# Refining a minibinder against a MON1-CCZ1 complex subunit

The binder covers a mostly helical surface of RAB7A interacting MON1-CCZ1 complex subunit 1, where aromatic and aliphatic side chains lie among several acidic ones. It is a 69-residue minibinder with three helices, the third of which runs along this surface.

Target sequence: MAAAVSSVVRRVEELGDLAQAHIQQLSEAAGEDDHFLIRASAALEKLKLLCGEEKECSNPSNLLELYTQAILDMTYFEENKLVDEDFPEDSSQKVKELISFLSEPEILVKENNMHPKHCNLLGDELLECLSWRRGPLSHFLLWLSQTSLLSLGPLPLI

Starting binder: SKYLERQFDFMEQFPSDENMDIFNKTKAEAKKEYDEILKKNGSVSENELFKLIFRFKLKVHEKMYDRIQ

Predicted starting complex, target first:
Amino acid sequence: MAAAVSSVVRRVEELGDLAQAHIQQLSEAAGEDDHFLIRASAALEKLKLLCGEEKECSNPSNLLELYTQAILDMTYFEENKLVDEDFPEDSSQKVKELISFLSEPEILVKENNMHPKHCNLLGDELLECLSWRRGPLSHFLLWLSQTSLLSLGPLPLI
Amino acid sequence: SKYLERQFDFMEQFPSDENMDIFNKTKAEAKKEYDEILKKNGSVSENELFKLIFRFKLKVHEKMYDRIQ
């Protein structure tokens, strides 16, 4: 009868483990420690500890906040790498991947909320941060599409 | 320059005074960067403008996120 709560905690833990594996790959490729990757990994370590101690879903917003903080730091690192490398030819695949990461926290909110108010679990500040991060990535994909069709103008942002 | 200002105008809607202040300060920095490119090169290409807007948005996010840490 606690299956729905246990399912949410299990899902957040699973996503946290995936993100930690991704951070490990990024750290190995970078060859040195990065502040944002260290901070993201630390948040996911805290998330893992809380999942092991959690007996009921008394603190789902804390788990989701830690996951979201890690996703924001991890994707920020990768976005800066795209800028530093001047958007290499395979950037569209990476950008789609980053949008997917930045969408996961809101998907978790929707799965745990009977109402469409996602801010109840994450808060408006983190939701605003996620929205700000997805905007430029979506704009990049549209810009590439229009450039491929010989359109050269920057795209409107929402 | 007109296109840049329209992008800034679309992004000016923030829920708090603190985030609005971050936006305005970062916008001023981006305008300075735009002017430097224009001065050095005589023009700003669409590619340079896109990348400047992308960098601007990353900087706004960094400052907003650092505020809530």
């Amino acid at each position: 009868m606690a299956a729905a709560v246990s399912s949410v905690v299990r899902r957040v833990e699973e996503l946290g483990d995936l993100a930690q594996a991704h951070i490990q790959q990024l750290s190995e490729a970078a060859g040195e420690d990065d502040h944002f990757l260290i901070r993201a990994s630390a948040a996911l370590e805290k998330l893992k500890l809380l999942c092991g101690e959690e007996k009921e879903c008394s603190n789902p917003s804390n788990l989701l906040e830690l996951y979201t903080q890690a996703i924001l730091d991890m994707t920020y690192f990768e976005e800066n790498k795209l800028v530093d490398e001047d958007f290499p030819e395979d950037s569209s695949q990476k950008v789609k991947e980053l949008i997917s990461f930045l969408s996961e926290p809101e998907i978790l909110v929707k799965e745990n909320n009977m109402h469409p108010k996602h801010c109840n679990l994450l808060g408006d500040e983190l939701l605003e941060c996620l929205s700000w991060r997805r905007g430029p990535l979506s704009h990049f994909l549209l810009w590439l599409s229009q450039t491929s069709l010989l359109s050269l103008g920057p795209l409107p942002l929402i | 320059s007109k296109y840049l200002e329209r992008q800034f105008d679309f992004m000016e809607q923030f829920p708090s005074d603190e985030n609005m202040d971050i936006f305005n300060k970062t916008k001023a920095e981006a305008k300075k960067e735009y002017d430097e490119i224009l001065k050095k090169n005589g023009s700003v290409s669409e590619n340079e403008l896109f990348k400047l807007i992308f960098r601007f948005k990353l900087k706004v996010h960094e400052k907003m996120y650092d505020r809530i840490q």

Each round alters the best design so far, called the incumbent, and is judged against it. All structures and shifts in binding come from computation, not from experiment.

## Round 1: Positions 55, 57 and 62

Helix 3 takes three changes: R to L at position 55, K to L at position 57 and E to Y at position 62. Beforehand, R55 rests on target V83, K57 lies against target W132 and P136, and E62 hydrogen-bonds to target Y76.

Predicted affinity is about the same, and the starting design remains the incumbent. In a shifted pose, L55 still meets target V83, L57 keeps only target P136, and Y62 touches target Y76 without a hydrogen bond. New contacts from helix 1 may offset the losses.

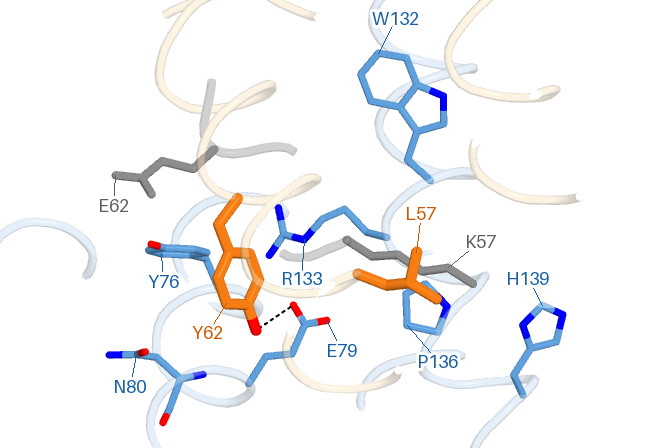
E to Y at position 62 and K to L at position 57 near target Y76, W132 and P136, with old side chains gray, new ones orange and target residues blue. The close-ups each come from a single predicted structure, whose polar contacts are dashed; only those that persist from model to model count as bonds in the text.

## Round 2: Position 57

The single change is K to Y at position 57, where the lysine contacts target W132 and P136.

Predicted affinity rises sharply, and this design becomes the incumbent. Y57 has the same two partners, so the gain probably lies in the fit: a flat ring can cover tryptophan and proline better than a flexible, charged chain.

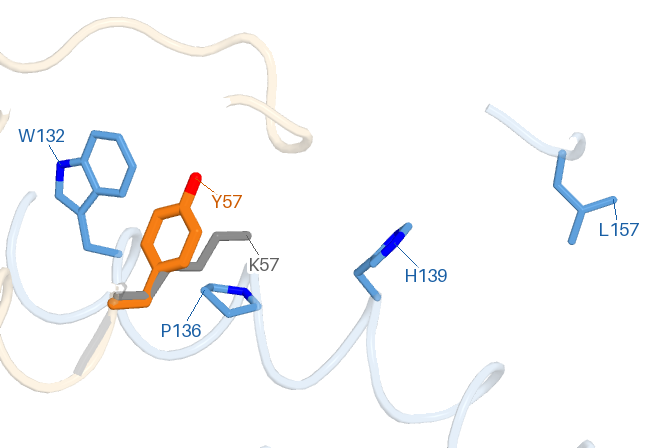
K to Y at position 57, beside target W132 and P136.

## Round 3: Positions 50, 54 and 68

This round combines F to S at position 50, F to Y at position 54 and I to T at position 68, all in helix 3. F50 sits against target F87, F140 and W143; F54 against target E79, V83, F87 and L137; and I68 against target E125.

The calculation strongly disfavors the variant and cannot place it reliably. Removing nonpolar bulk at positions 50 and 68 is a plausible cause, but the three effects cannot be separated here.

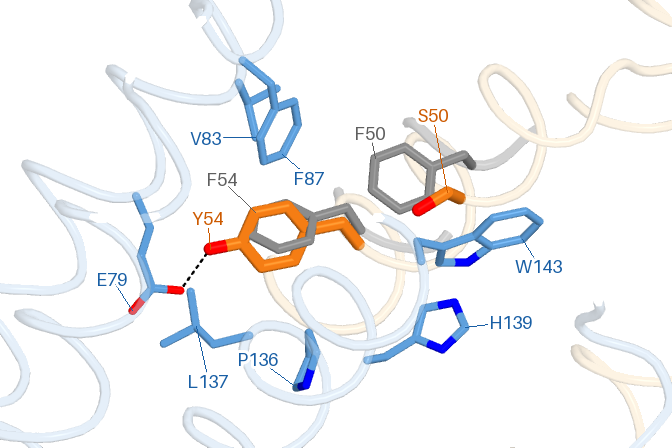
F to Y at position 54 and F to S at position 50, with target E79, V83, F87 and W143.

## Round 4: Position 13

In helix 1, Q to Y at position 13 replaces a glutamine that only grazes target S131.

Predicted affinity is lower, so Q13 stays. The tyrosine lies against target S131 and W132, and this added contact does not explain the decline. Touching more of the target is no guarantee of improvement.

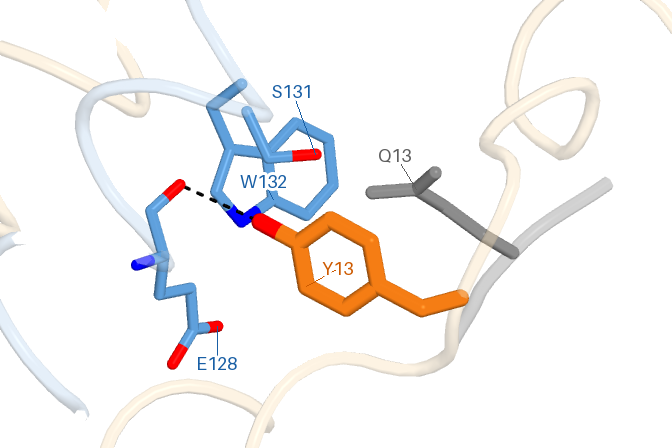
Q to Y at position 13, near target S131 and W132.

## Round 5: Positions 7, 51 and 65

The changes are Q to V at position 7, K to E at position 51 and Y to L at position 65. Q7, in helix 1, touches target P154. In helix 3, K51 forms a salt bridge with target D86 and leans on target F87, while Y65 meets target Q69 and L72.

This variant is expected to be a much weaker binder, and its placement is uncertain. E51 would put a negative charge beside target D86, which could contribute, although no single change can be blamed.

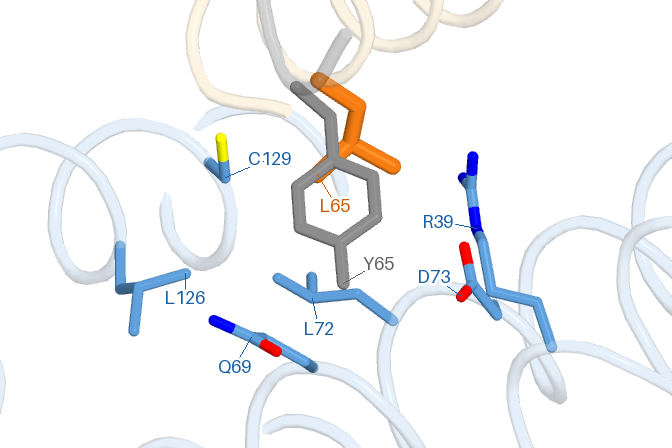
Y to L at position 65, with target Q69 and L72.

## Round 6: Position 7

Q to E at position 7 turns the amide next to target P154 into an acid of nearly the same shape.

Predicted affinity falls steeply, and the change is dropped. E7 does form a hydrogen bond to the backbone of target L155. One bond may not repay the cost of stripping water from a charged group beside this largely nonpolar stretch.

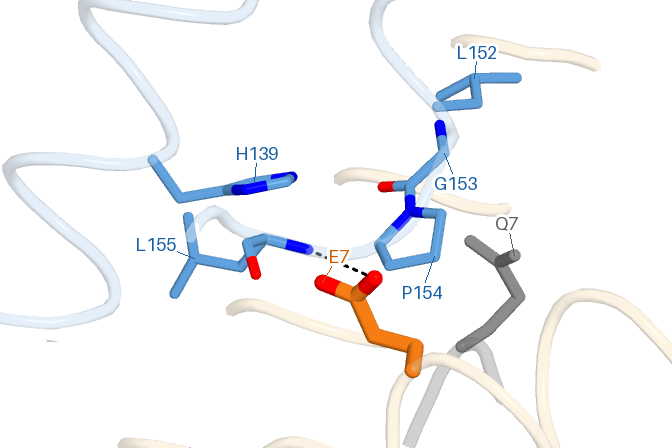
Q to E at position 7, near target P154 and L155.

## Round 7: Position 54

Next comes F to L at position 54, whose ring is surrounded by target E79, V83, F87 and L137.

Predicted affinity is far lower, and no dependable model of the complex emerges. Leucine is also hydrophobic, so the site seems to need the size or flatness of an aromatic ring.

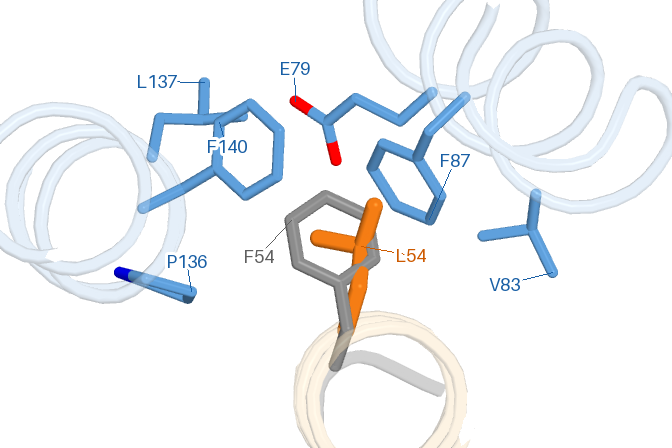
F to L at position 54, among target E79, V83, F87 and L137.

## Round 8: Position 65

Near the end of helix 3, Y to I at position 65 alters the residue resting on target Q69 and L72.

The change is heavily disfavored by the calculation, which leaves the binding geometry unresolved. Together with the leucine in round 5, this suggests that a shorter aliphatic chain cannot stand in for the tyrosine.

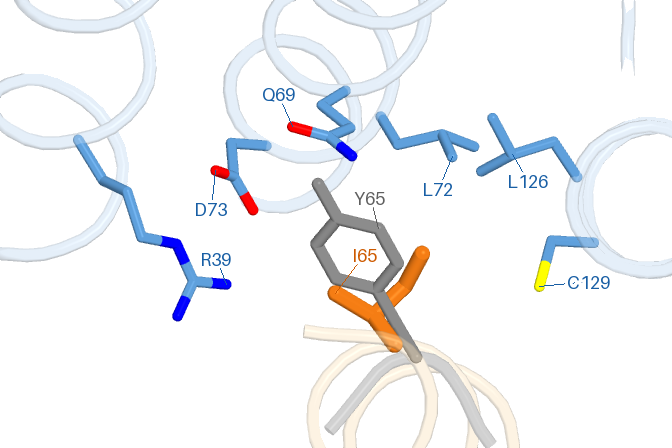
Y to I at position 65, beside target Q69 and L72.

## Round 9: Positions 3, 25 and 54

Each helix receives one change: Y to R at position 3, K to D at position 25 and F to Y at position 54. Y3 brushes target G153, K25 has no lasting target contact, and F54 meets target E79, V83, F87 and L137.

Predicted affinity is much higher, and all three changes enter the incumbent. Y54 hydrogen-bonds to target E79 and lies against target V83, F87 and P136, while neither R3 nor D25 steadily touches the target. Elsewhere, binder N47 gains a hydrogen bond to target D86, and the backbone of binder Y57 gains one to target W132, though some other contacts disappear.

Tyrosine plausibly suits position 54 by keeping the ring while offering a hydroxyl to the nearby acid. This round alone cannot divide the credit.

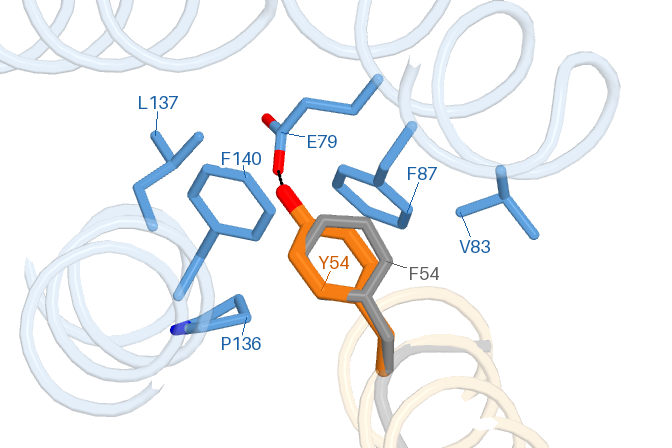
F to Y at position 54, with target E79, V83, F87 and P136.

## Round 10: Position 58

L to K at position 58 replaces a leucine in the middle of helix 3 that contacts target Y76 and E79.

Predicted affinity falls by a wide margin, so L58 is kept. K58 makes hydrogen bonds to target Y76 and N80, but those from binder H61 to target R133 and from binder Y57 to target W132 are lost. A charge probably fits poorly where leucine supplies nonpolar packing.

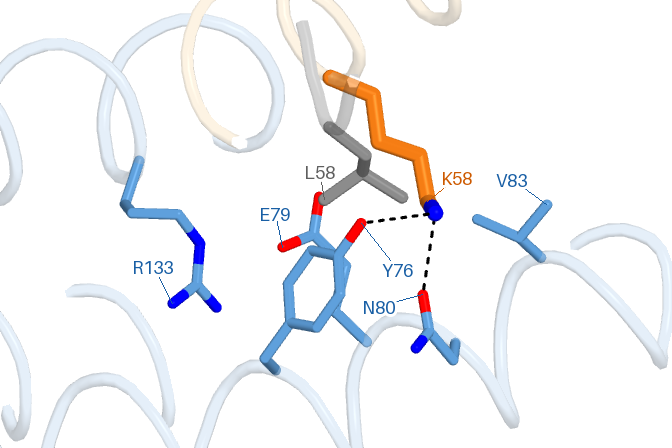
L to K at position 58, near target Y76, E79 and N80.

## Round 11: Positions 49, 54 and 61

Helix 3 receives L to M at position 49, Y to V at position 54 and H to Y at position 61. L49 has no consistent target partner. Y54 bonds to target E79 and covers the adjoining nonpolar patch, and H61 sits among target L72, Y76 and C129 while hydrogen-bonding to target R133.

A much weaker binder is expected, and the incumbent stands. The pose moves, V54 retains only target V83, and Y61 bonds to target D73 instead of R133. M49 still lacks a partner. Losing the ring at position 54 is a likely contributor, given round 7.

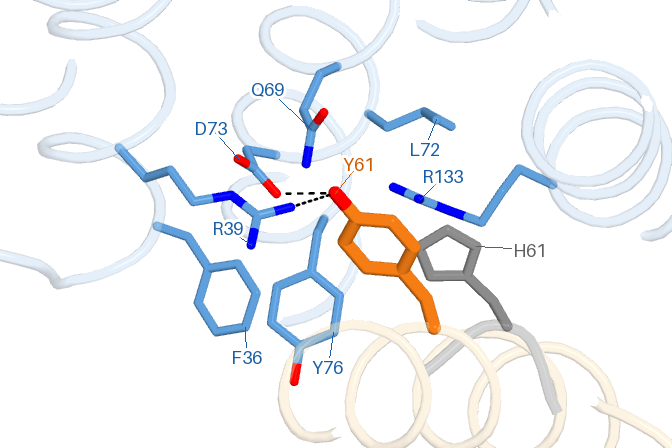
H to Y at position 61, with target F36, L72, D73, Y76 and R133.

## Round 12: Position 23

In helix 2, F to L at position 23 alters a side chain that touches target W132.

Predicted affinity falls, and F23 is retained. Leucine reaches the same tryptophan, but presumably matches its broad face less well than an aromatic ring does.

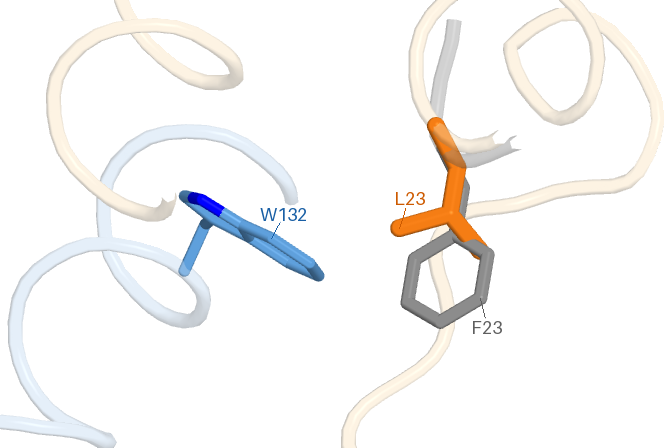
F to L at position 23, beside target W132.

## Round 13: Position 15

P to V at position 15 changes the loop after helix 1, where the proline rests on target W132.

The calculation favors this change, and V15 joins the incumbent. The valine itself only skims target E128. However, binder Q7 now hydrogen-bonds to target H139 and touches target W143, and binder F10 also meets H139, while a few helix 3 contacts are lost. Releasing proline's backbone constraint may let helix 1 settle against the target.

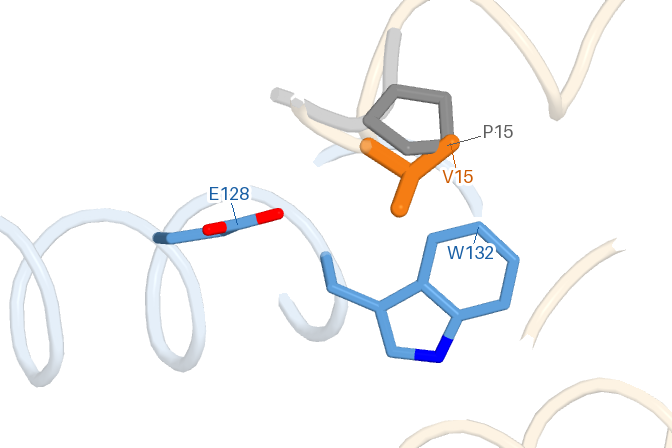
P to V at position 15, near target E128 and W132.

## Round 14: Positions 54, 61 and 69

The changes are Y to S at position 54, H to Y at position 61 and Q to Y at position 69. Y54 engages target E79, V83, F87 and F140, and H61 engages target L72, Y76 and R133. The binder's terminal Q69 makes only glancing contact with target R39.

Predicted affinity is lower, and none of the changes is kept. In an altered pose, S54 hardly reaches target V83 and F87, Y61 lacks the hydrogen bond to target R133, and Y69 bonds to target E65 and Q69. These terminal contacts may partly compensate for the losses, but their effect is not isolated.

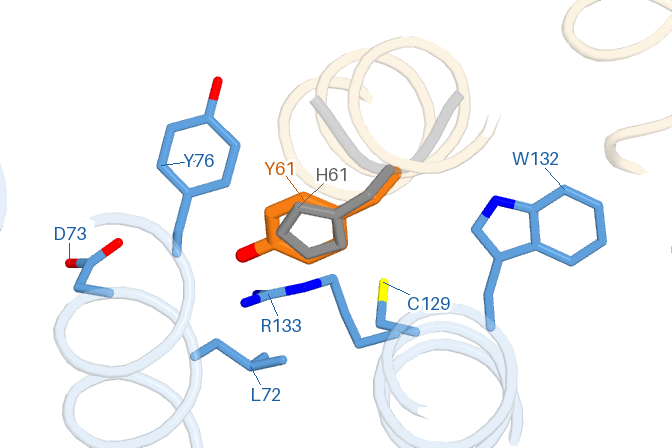
H to Y at position 61, among target L72, Y76, C129 and R133.

## Round 15: Position 3

R to Y at position 3 restores the starting residue where the arginine has no stable target contact.

Predicted affinity falls sharply, so R3 stays. Y3 hydrogen-bonds to target H139 and touches target L149 and L150, but the binder shifts, and its Q7 and F10 lose their hold on H139. The tyrosine may draw helix 1 into a poorer arrangement, which suggests that position 3 contributes to the gain in round 9.

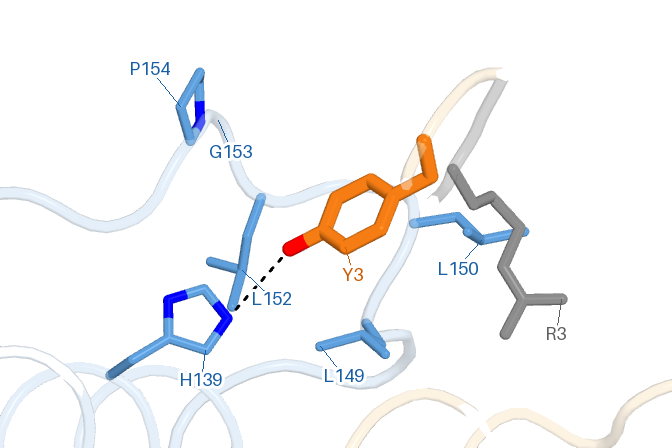
R to Y at position 3, with target H139, L149 and L150.

## Round 16: Position 7

Q to Y at position 7 replaces the glutamine that hydrogen-bonds to target H139 and lies against target W143.

Predicted affinity is essentially unchanged, and the incumbent holds. Y7 touches both residues without the hydrogen bond, and binder N47 regains its bond to target D86. These gains and losses may roughly cancel.

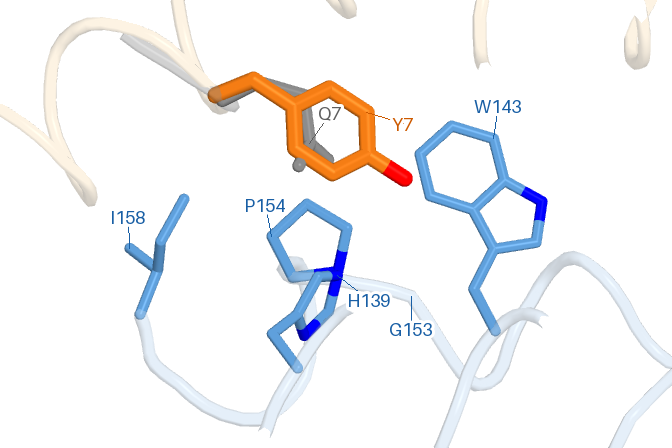
Q to Y at position 7, beside target H139 and W143.

## What this target wants from a binder

The best design is the incumbent from round 13, with predicted affinity far higher than at the start. It carries Y to R at position 3, P to V at position 15, K to D at position 25, F to Y at position 54 and K to Y at position 57.

Final binder: SKRLERQFDFMEQFVSDENMDIFNDTKAEAKKEYDEILKKNGSVSENELFKLIYRFYLKVHEKMYDRIQ

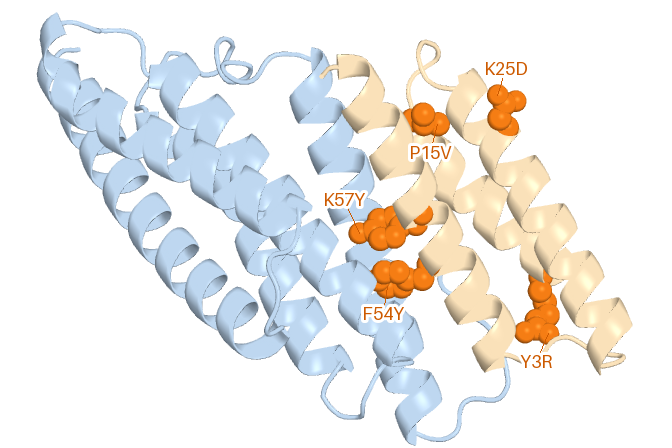
The final complex, with the target pale blue, the binder pale orange and side chains that differ from the start as orange spheres.

The predictions favor an aromatic face on binder helix 3. Y57, the clearest single gain, lies against target W132, P136 and F140, and both it and Y54 hydrogen-bond to target E79 in the final model. Nonpolar L58 is preferred beside target Y76, and Y65 beside target L72. Binder F50 covers target F87, F140 and W143, and binder H61 bonds to target R133, though these two positions are tested only in combinations.

Outside that helix, the calculation prefers phenylalanine at position 23 against target W132, valine over proline at position 15, and arginine over tyrosine at position 3. Position 7 accepts glutamine or tyrosine, and the separate value of D25 is unknown.

The predictions disfavor trading the rings at positions 23, 54 and 65 for aliphatic chains, and placing glutamate at position 7, tyrosine at position 13 or lysine at position 58. Even a change that adds hydrogen bonds can be disfavored, so each new contact is best weighed against what it displaces.